The target is a bacterial anti-sigma factor antagonist.

Target sequence: MNIEFEEIDGIIVATLFGELDGRTAPLVQDQLLALPRLGGKVLLDMSGVGYISSAGLRALLMLYRQMVADNGRVALVGLTESIRDVMSVTGFLEFFNDYGTLPEGLAALRADDDQ

Starting minibinder sequence: LFDYLAARLRRLISRLGRTIDAYNASSGGARSERLTARDERLEDEYFATVELVIQMYYAWRNQ

Every structure and binding outcome here comes from computation rather than experiment.

## Round 1

Binder E43 forms salt bridges with target R58 and R65, while binder I54 rests against target S53 and V86. In which direction, if any, does E43T/I54T move predicted binding?

It shows no clear movement, so the starting design remains the baseline, the best design so far. Both threonines only graze the target. A new salt bridge between binder D39 and target R65 may offset the losses.

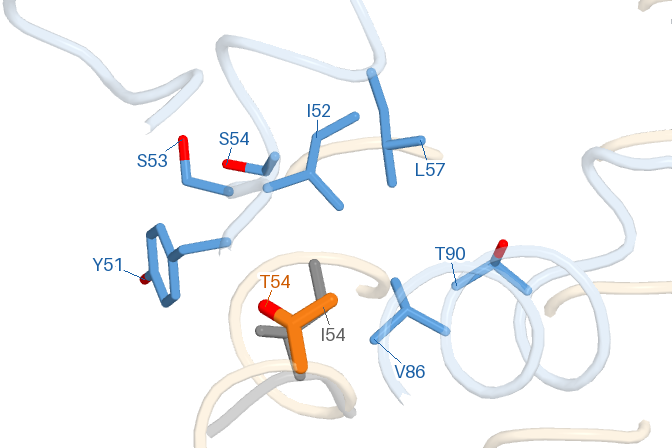
I54T is shown near target S53, V86 and T90, with the old side chain gray, the new one orange and target residues blue. Dashes in these pictures mark polar contacts in a single prediction; a bond that most other predictions lack is treated as absent in the text.

## Round 2

On the binder's first helix, A6 grazes target V89, and N24 lies against target V68 and A69. Would A6M/N24S be expected to raise or lower binding?

Probably neither, and the baseline stays. Methionine reaches target V89 more fully, serine keeps target V68, and binder Y23 picks up target A69. These small exchanges seem to matter little.

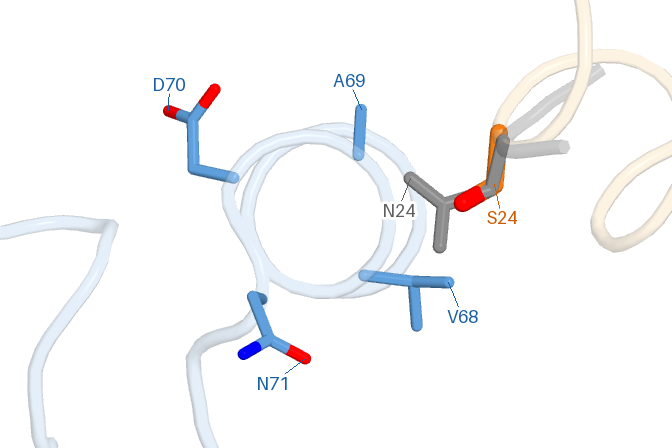
N24S is shown beside target V68 and A69.

## Round 3

Binder I13 contacts target G91, F92 and F95. On the second helix, binder E43 pairs with target R58 and R65, and V50 meets target S54 and T90. Does I13L/E43D/V50A help or hurt?

Neither, by prediction, so the baseline stands. Leucine keeps isoleucine's partners, the shorter aspartate bridges only to target R65, and alanine makes faint contact. Gains elsewhere, including a hydrogen bond from binder Q55 to target Y51, may compensate.

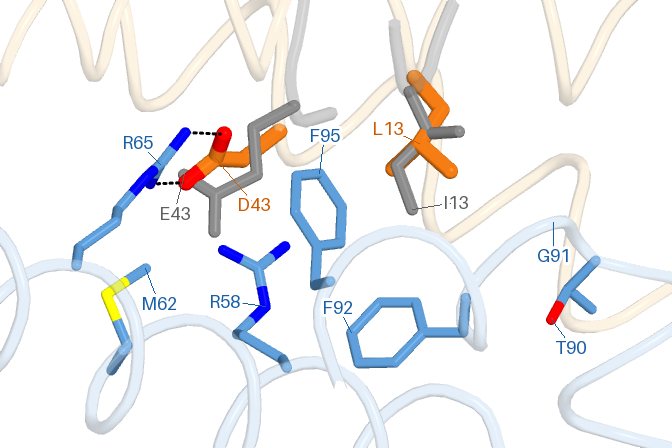
I13L/E43D is shown with target R58, R65, F92 and F95.

## Round 4

On the first helix, binder L9 leans on target T90, and I13 on target G91, F92 and F95. Will L9A/I13Q let the binder engage the target more strongly?

Yes, far more strongly in the prediction, and this variant becomes the baseline. Alanine still meets target T90, and glutamine lies against target G91, E94 and F95. Binder R10 now contacts target V89 and T90 and hydrogen-bonds to the V89 backbone. Less bulk at position 9 may let the helix settle, and glutamine may suit this partly polar edge, but their effects cannot be separated.

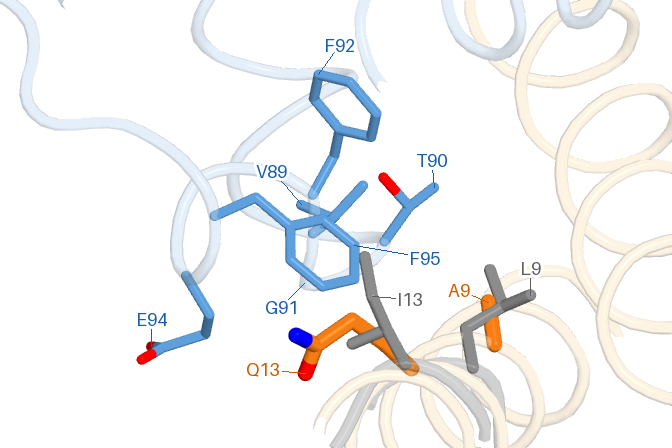
L9A/I13Q is shown with target V89, T90, G91, E94 and F95.

## Round 5

Binder L35 rests against target R65, and binder Y46 hydrogen-bonds to the backbone of target T90 and F92. Would you expect L35N/Y46G to loosen the binder's hold?

Yes, the predicted hold loosens greatly, and the baseline is kept. The binder cannot be placed reliably, so its new contacts are unknown. Glycine removes the hydrogen-bonding side chain and tends to destabilize helices, a plausible cause, though L35N may contribute.

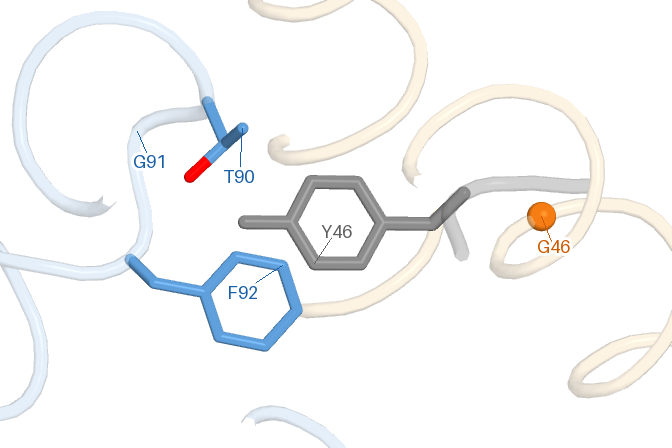
Y46G is shown beside target T90, G91 and F92.

## Round 6

Binder D21 has no consistent partner on the target, while binder V50 sits against target S54 and T90. Which way, if either, does D21E/V50A shift binding?

Predicted binding stays about level, and the baseline is unchanged. Glutamate also finds no lasting partner, and alanine keeps target T90. Binder Y58 gains a hydrogen bond to the backbone of target I52. Valine's extra bulk appears dispensable.

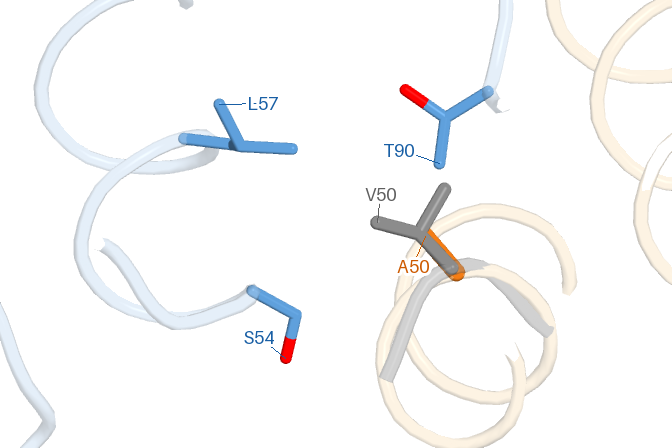
V50A is shown with target S54, L57 and T90.

## Round 7

Along the binder's second helix, L35 contacts target R65, V53 meets target T90, and Y58 lies against target Y51 and S82. Relative to the baseline, would L35Q/V53N/Y58W be expected to raise or lower binding?

Lower it, most likely, so the variant is dropped. Glutamine loses target R65, while asparagine and tryptophan keep their predecessors' partners. The cost may come from that lost contact or from partly burying a polar amide at position 53.

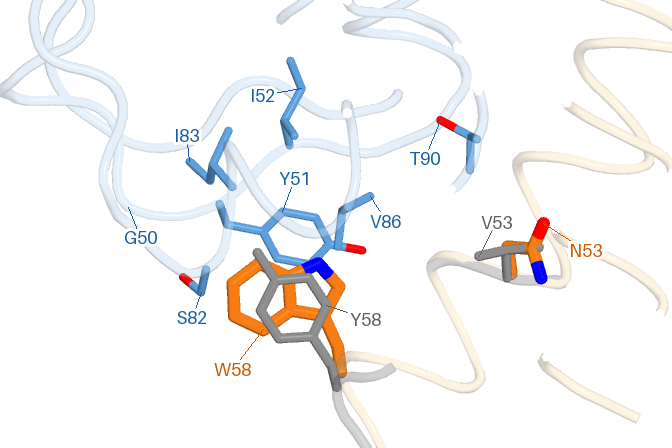
V53N/Y58W is shown with target Y51, S82 and T90.

## Round 8

Binder E43 pairs with target R58 and R65, and Y46 bonds to the target backbone at T90 and F92. Binder F47 nestles among target L57, R58, L61 and F92. Does E43L/Y46V/F47S help or hurt?

It hurts predicted binding severely, and the baseline stays. Leucine touches target R58 but cannot form salt bridges, valine loses steady contact, and serine only brushes target S54 and R58. Removing both aromatic rings probably matters most, since E43 tolerated earlier substitutions.

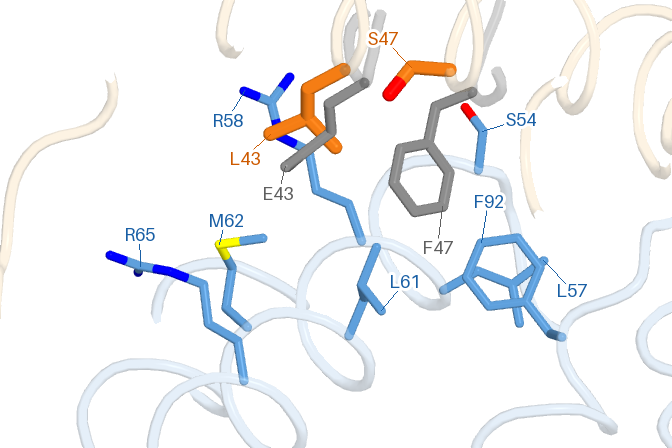
E43L/F47S is shown with target L57, R58, L61, R65 and F92.

## Round 9

Binder Y46 hydrogen-bonds to the target backbone, and neighboring F47 covers target L57, R58, L61 and F92. Will Y46T/F47Y let the binder engage more strongly?

No, it is predicted to engage less strongly, so the baseline remains. Threonine has no stable contact. The new tyrosine meets target S54, R58 and F92 but leaves L57 and L61. Its hydroxyl may suit that greasy patch poorly, although the lost hydrogen bonds at position 46 could also explain the decline.

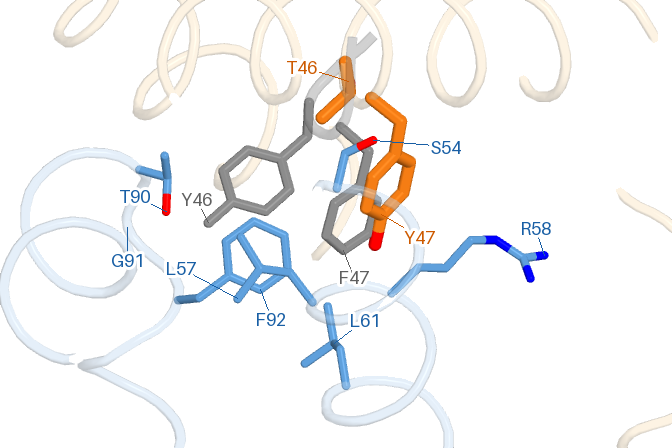
Y46T/F47Y is shown with target S54, R58, T90 and F92.

## Round 10

Binder G17 skims target F95, Y46 bonds to the backbone of target T90 and F92, and E51 rests on target S54. Would you expect G17L/Y46M/E51Y to loosen the hold?

Yes, the modelled hold is much looser, and the variant is set aside. Leucine gains contact with target Y64 and F95, but methionine and the new tyrosine scarcely reach the target. Methionine cannot reproduce the hydrogen bonds of binder Y46, which again suggests, without isolating it, that this residue matters.

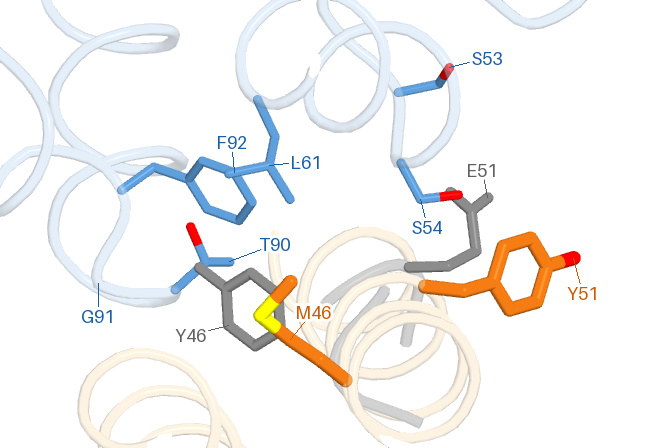
Y46M/E51Y is shown with target S54, L61, T90 and F92.

## Round 11

Near the end of the second helix, binder Y58 contacts target Y51 and S82. In which direction, if any, does Y58Q move binding?

No appreciable change is predicted, and the baseline keeps its tyrosine. Glutamine still lies against target Y51 but loses target S82, suggesting that an aromatic ring is optional here.

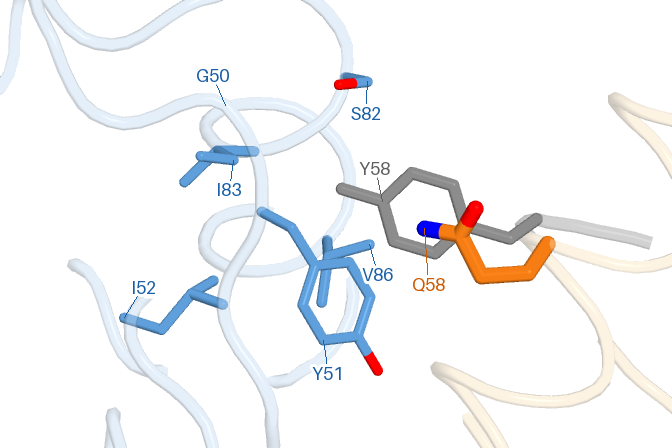
Y58Q is shown beside target Y51, I52 and S82.

## Round 12

Binder E40 grazes target R58, E43 pairs with target R58 and R65, and F47 covers target L57, R58, L61 and F92. Would E40S/E43I/F47W be expected to raise or lower binding?

Most likely lower it, leaving the baseline in place. Tryptophan keeps phenylalanine's partners, but serine and isoleucine offer little contact. Binder D44 also loses its salt bridge to target R58, and binder Y46 its bond to the target F92 backbone. The larger ring may disturb its neighbors, and removing acidic groups may reduce attraction to the target's arginines.

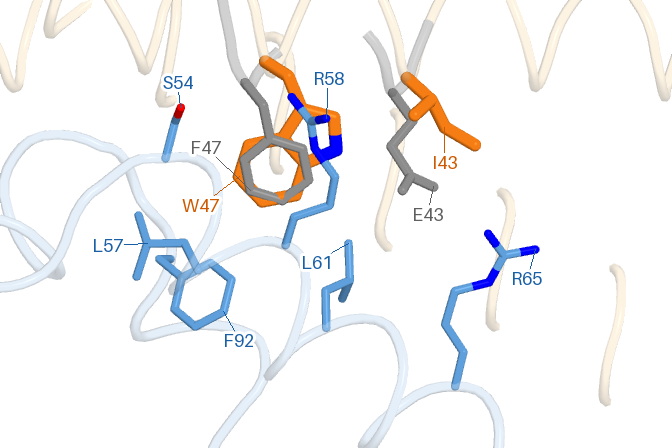
E43I/F47W is shown with target L57, R58, L61, R65 and F92.

## Round 13

Binder T36 makes no lasting target contact, V50 meets target S54 and T90, and E51 touches target S54. Does T36L/V50A/E51Q help or hurt?

It helps predicted binding, and all three substitutions enter the baseline. Leucine has no steady partner, alanine keeps target T90, and glutamine keeps target S54. Binder D39 gains a salt bridge to target R65, and binder Y58 trades target S82 for V86. These contacts do not clearly explain the gain, though leucine and alanine may favor the helix more than the residues they replace.

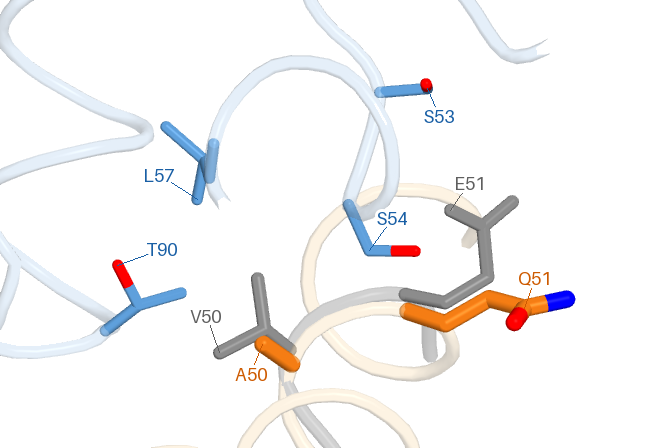
V50A/E51Q is shown with target S53, S54 and T90.

## Round 14

Binder F2 brushes target V89, L16 lies against target F95, and E43 pairs with target R58 and R65. Will F2R/L16H/E43R let the binder engage more strongly?

No, far less strongly by prediction, and the baseline holds. No dependable bound arrangement emerges. Arginine at position 43 may repel the target's arginines, and histidine may suit target F95 less well than leucine does.

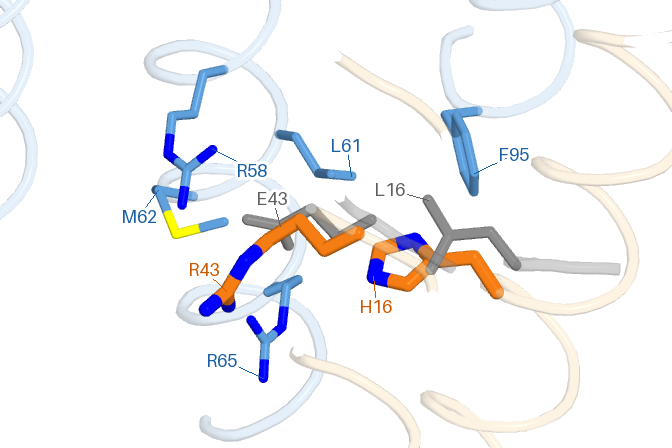
L16H/E43R is shown with target R58, R65 and F95.

## Round 15

Binder D39, on the second helix, forms a salt bridge with target R65. Would you expect D39V to loosen the hold?

No, it tightens the predicted hold and joins the baseline. Valine only grazes target R65. Binder E43 gives up target R58 and settles against target L61, while binder Y46 gains a hydrogen bond to target T90. The benefit may lie in this rearrangement, and the salt bridge from position 39 appears expendable.

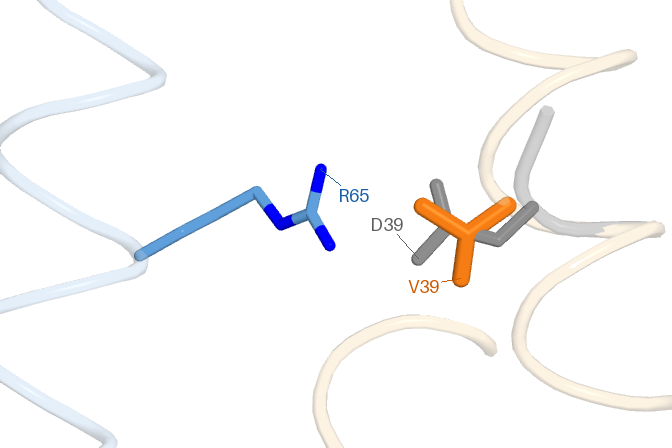
D39V is shown beside target R65.

## Round 16

Binder F2 lightly touches target V89, and F47 rests on target L57, R58 and L61. Which way, if either, does F2N/F47L move binding?

Downward: predicted binding deteriorates, and the baseline is retained. Asparagine has no steady contact, and leucine keeps target L57 and R58 but misses L61. Binder Y46 also loses some of its contact with target T90. Leucine is probably too small for this patch, though F2N may share responsibility.

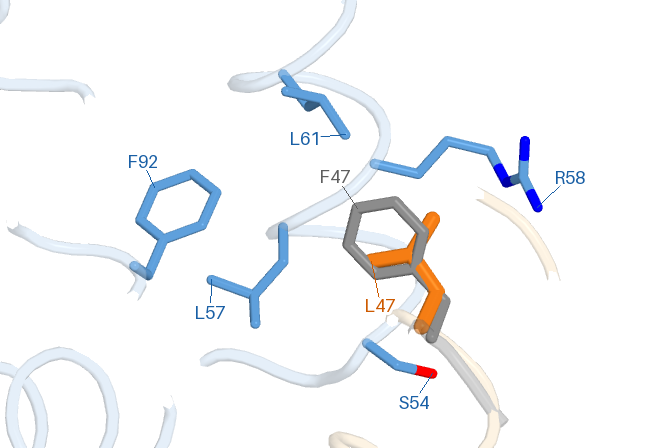
F47L is shown with target L57, R58 and L61.

## What the predictions favor

The best design overall carries L9A/I13Q/T36L/D39V/V50A/E51Q. It is predicted to bind far better than the start, with a confidently modelled interface.

Final sequence: LFDYLAARARRLQSRLGRTIDAYNASSGGARSERLLARVERLEDEYFATAQLVIQMYYAWRNQ

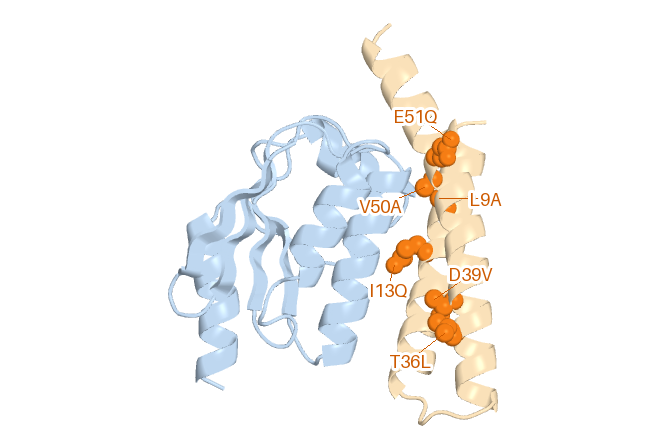
The whole final complex is shown with the target pale blue, the binder pale orange and side chains that differ from the start as orange spheres.

The predictions favor an aromatic pair at the center of the binder's second helix. Y46 hydrogen-bonds to the target backbone at T90 and F92, and F47 covers target L57, R58 and L61. Every variant replacing either fares worse, although each also carries other substitutions. Nearby, the binder's acidic E43 and D44 pair with target R65 and R58, respectively.

On the first helix, the favored combination is a small A9 against target T90 and a polar Q13 beside target E94 and F95, with binder R10 bonding to the target V89 backbone. The second helix benefits from valine at 39 and from L36, A50 and Q51 as a group. Binder I54, Y57 and Y58 extend the interface over target V86. Positions 54 and 58 tolerate threonine and glutamine, respectively, while 57 is untested.

The predictions argue against shrinking or enlarging binder F47 and against removing the hydrogen-bonding ring of Y46. More tentatively, they disfavor a positive charge at binder position 43 and polar replacements for binder L16, L35 and V53.